# A nanobody against a phytoplasma DUF2963 domain

A lone tryptophan sits among tyrosines on the strands of this target, a DUF2963 domain-containing protein from Candidatus Phytoplasma sp. AldY-WA1. The binder was a nanobody of 118 residues.

Target sequence: MKFKKHTRKHGYKIIEEYNSNNQLIKQTTYYTDDKTIWYITEYNEHGKLIKETTYNFDGTINCIKEFNEDKKIIKKTCYYFNYKTI

Starting nanobody: QVQLQESGGGLVQAGGSLRLSCAASGTSIELYLMGWYRQAPGKERELVAGIPTETSALYADSVKSRFTISRDNAKNTVYLQMNSLKPEDTAVYYCAARDLGPSGAEYWGQGTQVTVSS

Computed backbone of the complex, before any changes:
Amino acid sequence: MKFKKHTRKHGYKIIEEYNSNNQLIKQTTYYTDDKTIWYITEYNEHGKLIKETTYNFDGTINCIKEFNEDKKIIKKTCYYFNYKTI
Amino acid sequence: QVQLQESGGGLVQAGGSLRLSCAASGTSIELYLMGWYRQAPGKERELVAGIPTETSALYADSVKSRFTISRDNAKNTVYLQMNSLKPEDTAVYYCAARDLGPSGAEYWGQGTQVTVSS
């Protein structure tokens, strides 16, 4: 059974999502309005970071980074105004 | 081991400017949420500014429009440009790095004193 945990770290609102084995699988961190998503981190079942998504304040995606298990970036897609890399 | 070294603090008159630097070693700052925090005597440490891996910086309401956080991944360094300084900005300023992994391990610099005189 998945569950969510609401917390606040260093003034930021954070929602942590856990799988049925009590492992953190996703962390959502908000801007100071406590409503707008600032960034999301996602983890595999081995506790390794696999994805980071950052957002602009208007809710659009800024960058998506994907990682291998050695914390090396294996893909990066950033949307700088009118440009997208795939 | 991650180490953070702040510099650029000092004494400045109200209305003046300072630029703080935080040089990181032992890892690439690209892998961390970087931030600046401050602590005035007798007060809790508070967030000043945060910057994730690229852009989309976040600021405390008390410093918006006056402070700018930036990062230079090639120099492994984070900056805080502080303009229009006020006496209430007087504090020890700390650079912090938070590991994006599930532990959320945090690393802190030793701090740099900023004193704003009227």

Every structure and verdict here came from computation, and no affinity was measured. Numbering runs sequentially along each chain and follows no antibody scheme. All mutations were in the binder, and each mutant was compared with the parent sequence, meaning the best design up to that point.

## The three CDR loops

The first mutant, L31D, replaced a CDR1 leucine with a charged residue. The starting design had no reliable docking position, so the leucine had no known partners. Predicted binding was reduced. The mutant's position was just as uncertain, which left no contacts to explain the result.

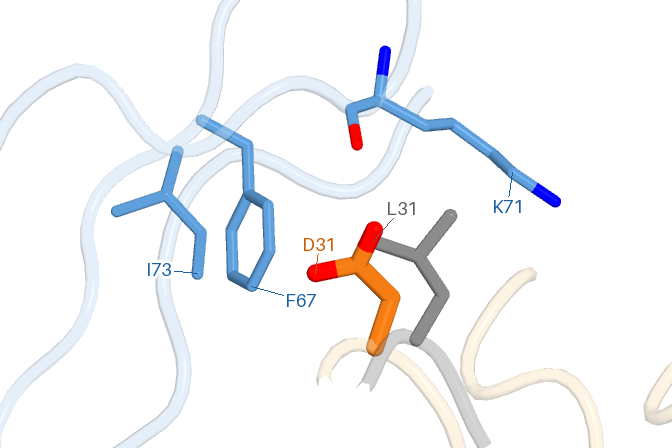
L31D near target Phe67, Lys71 and Ile73, with the old side chain gray, the new one orange and the target's residues blue. Throughout, dashed lines are the polar contacts of just the one model drawn; the text counts only contacts that most of the models share.

E54D shortened an acid in CDR2, while D99N neutralized one in CDR3. Neither original residue had defined contacts. The pair was predicted to be damaging, and again no dependable complex emerged to show why.

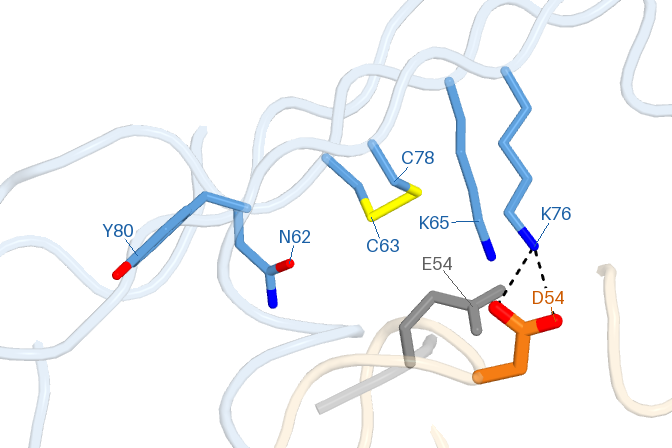
E54D with target Asn62, Lys65, Lys76 and Tyr80.

L31D was then combined with L58N in CDR2 and S103T in CDR3, still on the unplaced starting design. Predicted binding improved, and this mutant became the parent sequence. The nanobody now had a defined position, in which its Asn58 hydrogen-bonded to the backbone of target Tyr30 and Thr32 and lay against Tyr31 and Trp38. Binder Asp31 only grazed target Phe67, Lys71 and Ile73, and Thr103 made no lasting contact. Asn58 was the likeliest contributor, since an amide can pair with backbone groups as leucine cannot, but it was not tested alone.

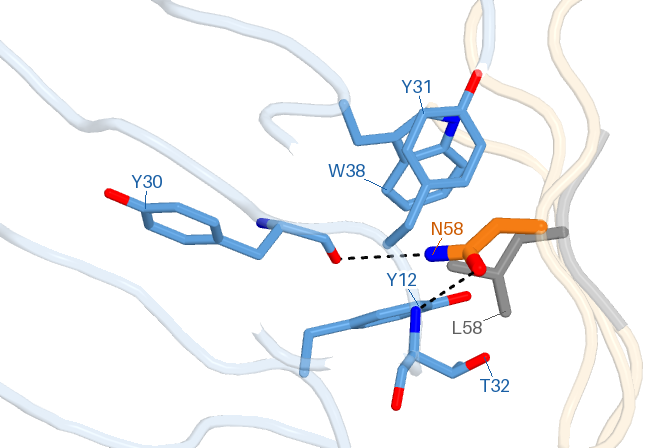
L58N among target Tyr30, Tyr31, Thr32 and Trp38.

## CDR2 and the surroundings of Trp38

N58M removed that amide, and was joined by L100F and G101Y in CDR3. Binder Leu100 had rested on target Tyr39 and Glu52, with a backbone hydrogen bond to Tyr43, which Gly101 brushed. The combination was predicted to destabilize the complex severely. The nanobody could no longer be placed reliably, perhaps through lost hydrogen bonds at position 58 or added bulk in CDR3.

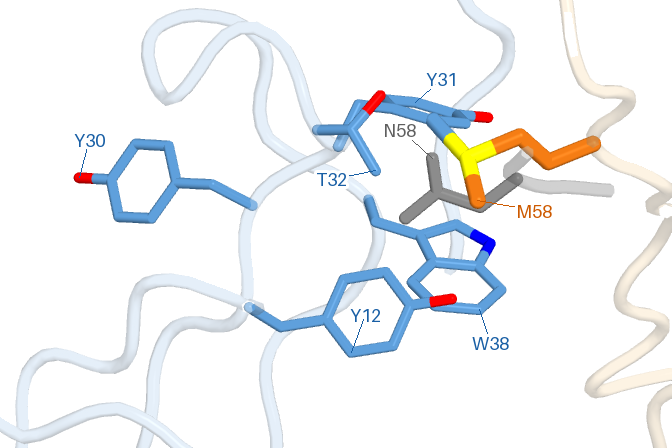
N58M beside target Tyr30, Tyr31, Thr32 and Trp38.

I51V, T55E and N58G all lay in CDR2. Binder Ile51 had lightly touched target Trp38, Thr55 had hydrogen-bonded to target Asn62, and Asn58 had held the target backbone. Predicted binding fell sharply, and the docking became uncertain. Giving up the polar contacts of both Thr55 and Asn58 was a plausible cause.

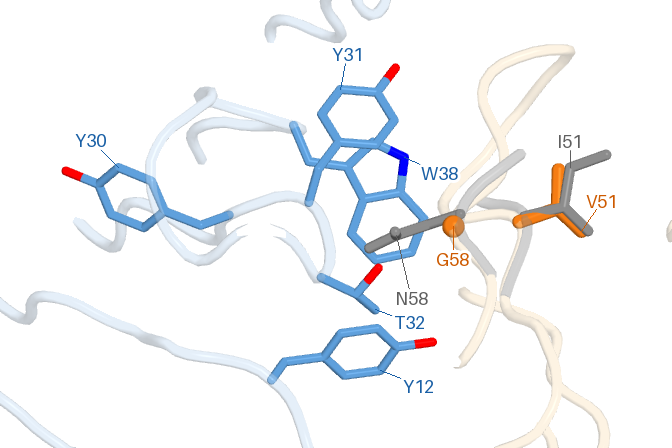
N58G and I51V laid onto the parent's pose, near target Tyr30, Thr32 and Trp38.

E30D and E54G altered glutamates in CDR1 and CDR2 that both formed salt bridges with target Lys76. The backbone of binder Glu30 also bonded to target Lys65. The pair was predicted to be tolerated, with no clear gain, and the parent stayed. Asp30 just reached target Lys65, while Gly54 skimmed Thr54, Asn62 and Lys65. The backbone of binder Thr55 gained a hydrogen bond to target Asn62, which may have offset the lost salt bridges.

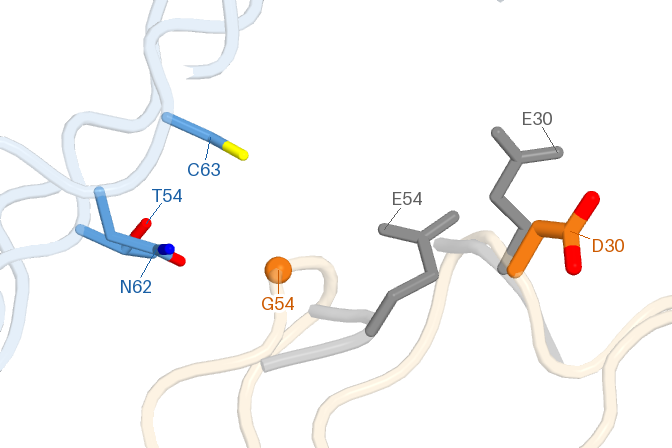
E54G and E30D, with the old binder laid onto the new pose and target Thr54, Asn62 and Cys63 drawn.

T53Y was paired with N58M. Besides the backbone bonds of Asn58, this affected binder Thr53, which had leaned on target Thr54 and hydrogen-bonded to Asn62. The mutant was predicted to be highly damaging and had no trustworthy position. Both mutations put larger side chains in place of small polar ones, and either could have been responsible.

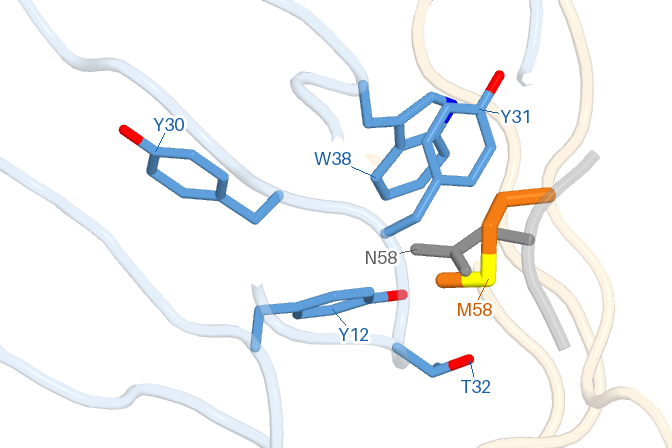
N58M next to target Tyr30, Tyr31, Thr32 and Trp38.

P52V changed a CDR2 proline that sat against target Trp38 and Tyr39. This single mutation was predicted to stabilize the complex greatly and was carried forward. Val52 kept both aromatic partners and also reached target Thr54. Its branched side chain probably fitted this surface better, and removing the proline ring may have relaxed the loop. The gain came even though binder Leu33 lost contact with target Tyr39 and Ser56 lost a backbone hydrogen bond to target Trp38.

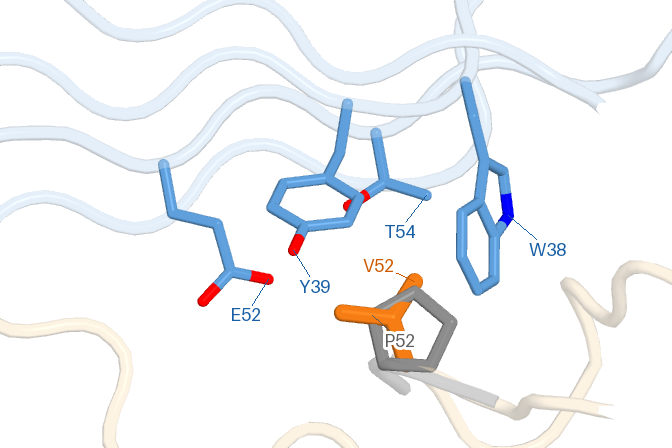
P52V with target Trp38, Tyr39, Glu52 and Thr54.

## The target's tyrosines

L33V shortened a CDR1 residue lying on target Tyr12 and Trp38. With it, L100F enlarged the CDR3 residue that touched target Tyr39 and bonded through its backbone to Tyr43. Predicted binding was essentially unchanged, so the parent was kept. Val33 traded target Tyr12 for Tyr39, and Phe100 extended its reach to Thr41, Leu49 and Glu52. Binder Arg98 gained a hydrogen bond to target Tyr39, but Asp99 lost its salt bridge with target Lys71. Gains and losses apparently balanced, and phenylalanine could evidently fit at position 100.

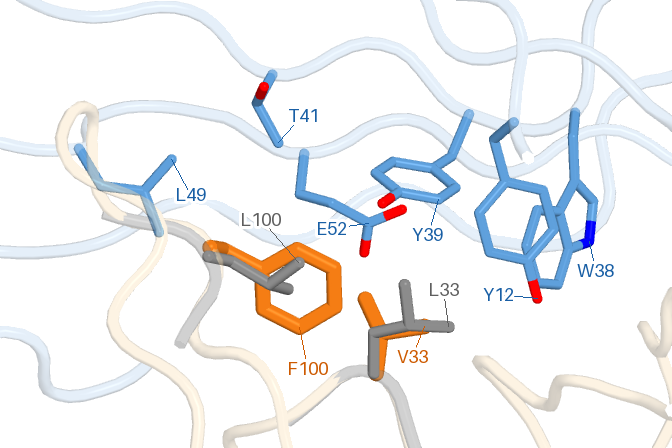
L100F and L33V among target Tyr12, Trp38, Tyr39, Thr41, Leu49 and Glu52.

V52P restored the proline, alongside S56A and N58Y. Binder Val52 had covered target Trp38, Tyr39 and Thr54. Ser56 had hydrogen-bonded to target Tyr31, Trp38 and the Tyr55 backbone, and Asn58 now touched target Tyr12 as well as its earlier partners. Predicted binding was greatly reduced, with no reliable docking. The proline was already known to score below valine, and losing the hydroxyl and the amide probably added to the cost.

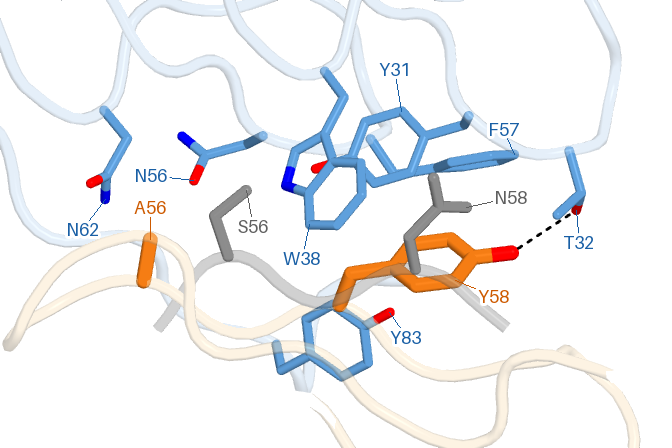
N58Y and S56A near target Tyr31, Thr32, Trp38 and Asn62.

T55S removed a methyl group from a residue that bonded to target Asn62 and touched Tyr80. Its companion, P102D, placed a charge where the proline had rested on target Tyr43 and Gly47. The pair was predicted to destabilize the complex. Ser55 kept the hydrogen bond but not the Tyr80 contact, Asp102 found no stable partner, and binder Glu30 lost its salt bridge to target Lys76. Reduced nonpolar packing may account for the decline.

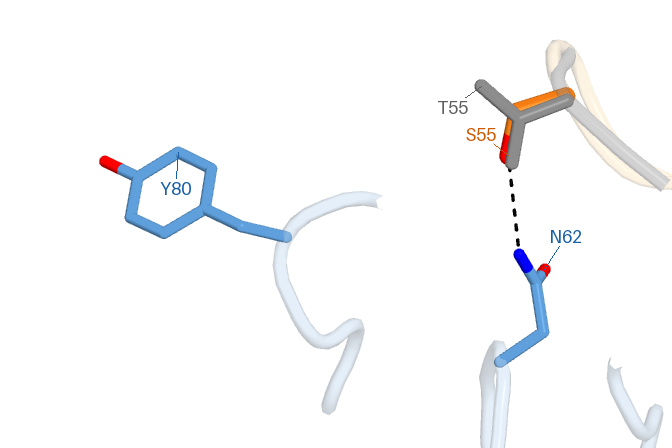
T55S with target Asn62 and Tyr80.

## Tyr12, Trp38 and the flanking lysines

G50E, T53G and R98N came together. Binder Gly50 had made glancing contact with target Tyr12 and Trp38, Thr53 had engaged target Thr54 and Asn62, and Arg98 had lain against target Lys9 and His10. The mutant was predicted to be very damaging. Glu50 pressed on both rings and hydrogen-bonded to Tyr12, while Gly53 and Asn98 kept only faint contacts. Despite some new packing elsewhere, binder Tyr37, Glu54 and Asn58 lost hydrogen bonds to target His10, Tyr80 and Tyr30, respectively. The glutamate may have pushed the surrounding interface out of register.

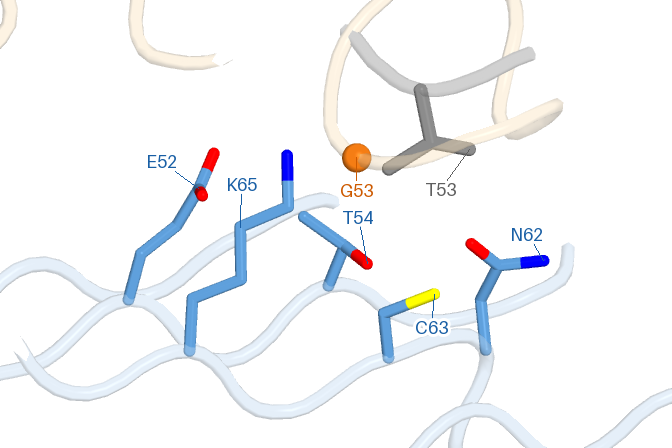
T53G with target Glu52, Thr54, Asn62 and Lys65.

G50V added a branched side chain beside target Tyr12 and Trp38, while N58M again removed the amide bonded to the target backbone. Predicted binding dropped steeply. No dependable position remained, so crowding could not be separated from the loss of hydrogen bonds.

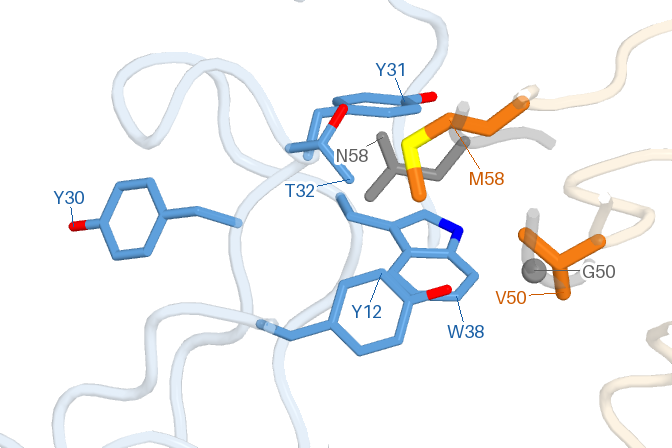
N58M and G50V near target Tyr12, Tyr30, Thr32 and Trp38.

E30W, L100Y and E106S changed binder residues that had, respectively, paired with target Lys76, rested on target Tyr39 and hydrogen-bonded to target His10. Together they were predicted to be damaging. Trp30 merely grazed target Lys65 and Lys76, Tyr100 added contacts with Thr41 and Glu52, and Ser106 kept the His10 bond. Binder Leu33 also regained target Tyr39. The lost salt bridge might have mattered, but an earlier mutant had tolerated that loss, so the cause stayed unclear.

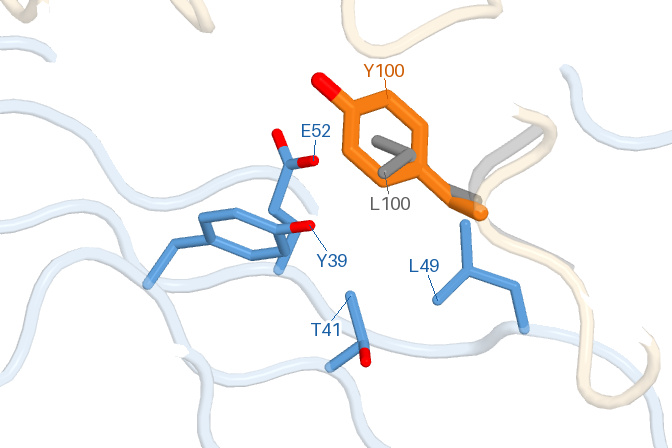
L100Y against target Tyr39, Thr41, Leu49 and Glu52.

G50M was made alone, at the glycine that skimmed target Tyr12 and Trp38. It was predicted to destabilize the complex strongly. Met50 did pack against both rings, and binder Leu33 picked up target Tyr39, so extra contact did not mean a better design. The likely explanation, consistent with the glutamate and valine mutants, was that glycine left room for these rings to approach the binder closely.

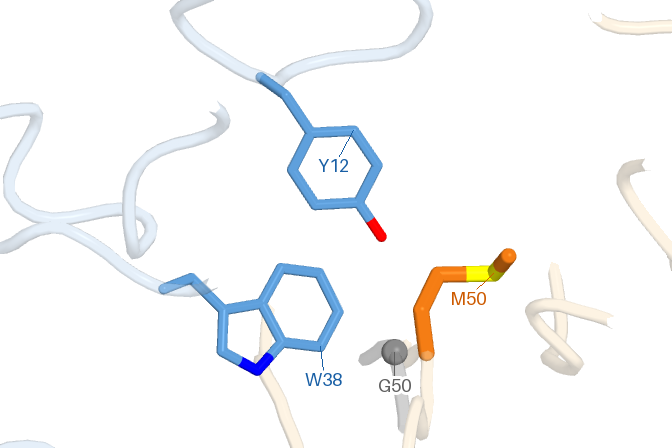
G50M with target Tyr12 and Trp38.

E30D, G50F and N58L altered the acid paired with target Lys76, the glycine facing target Trp38 and the amide bonded to target Tyr30 and Thr32. Predicted binding was much reduced, and the docking was no longer reliable. E30D had been part of a tolerated mutant, which made positions 50 and 58 the stronger suspects.

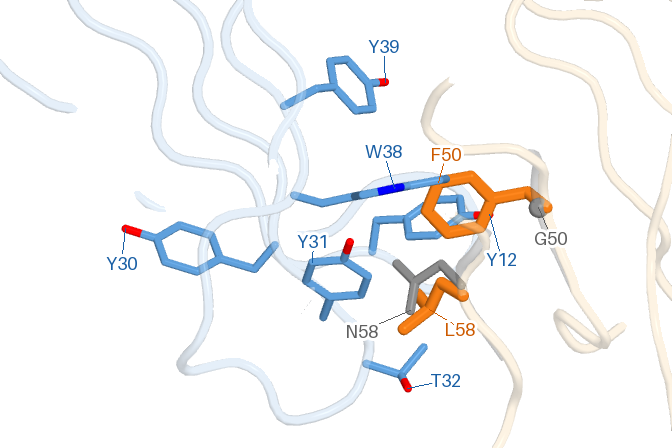
N58L and G50F laid onto the parent's pose, near target Tyr12, Tyr30, Thr32 and Trp38.

D31T and R98T replaced charged residues with threonine. In this parent, binder Asp31 formed a salt bridge with target Lys65, and Arg98 lay on target His10 and Lys9, close to the lysine's like charge. The pair was predicted to be advantageous and was adopted. Thr31 and binder Glu30 now packed against target Ile73, while Thr98 had no persistent contact. Either the new packing or relief of repulsion could have helped. The earlier R98N had also removed the charge, but its companion mutations may have masked any benefit.

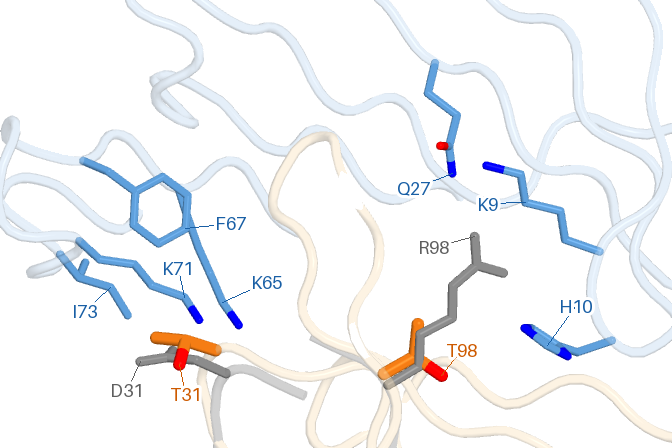
D31T and R98T with target Lys9, His10, Lys65 and Ile73.

## The whole interface

That mutant was the best overall, differing from the start by L31T, P52V, L58N, R98T and S103T. Its predicted binding was far better than the starting design's, and its interface was modelled with confidence.

Final nanobody: QVQLQESGGGLVQAGGSLRLSCAASGTSIETYLMGWYRQAPGKERELVAGIVTETSANYADSVKSRFTISRDNAKNTVYLQMNSLKPEDTAVYYCAATDLGPTGAEYWGQGTQVTVSS

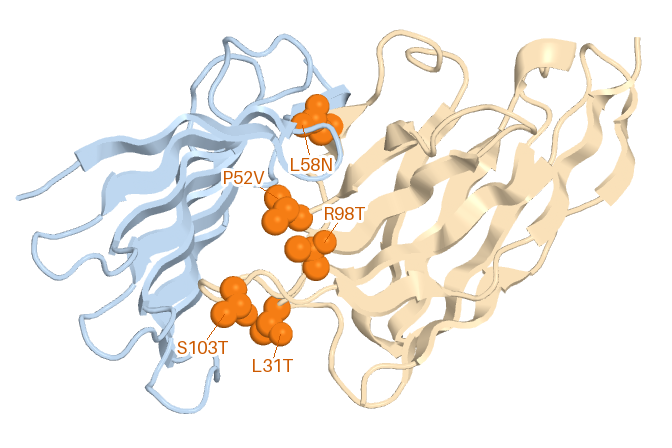
The final complex, with the target pale blue, the binder pale orange and the side chains that differ from the start as orange spheres.

## What this target wants from a binder

The predictions favored a close fit of CDR2 around target Trp38. The firmest evidence, from single mutations, supported valine over proline at binder position 52 and glycine over methionine at 50. Small polar side chains suited the rest of the loop: Asn58 for the backbone of target Tyr30 and Thr32, Ser56 for target Tyr31 and Trp38, and Thr53 and Thr55 for target Asn62. Every replacement of Asn58 fared much worse, though always alongside other mutations.

Around this core, the modelled interface used nonpolar side chains on aromatic ones, with binder Leu33 and Leu47 on target Tyr12, Leu100 on Tyr39 and Pro102 on Tyr43. Threonines at 31 and 98 were favored as a pair. Binder Glu30, Glu54 and Asp99 complemented target lysines, although the salt bridges to Lys76 appeared replaceable.

The predictions argued against adding a side chain at position 50 or removing the hydrogen-bonding groups of CDR2. More tentatively, they disfavored an acid at 102 and a positive charge beside target Lys9.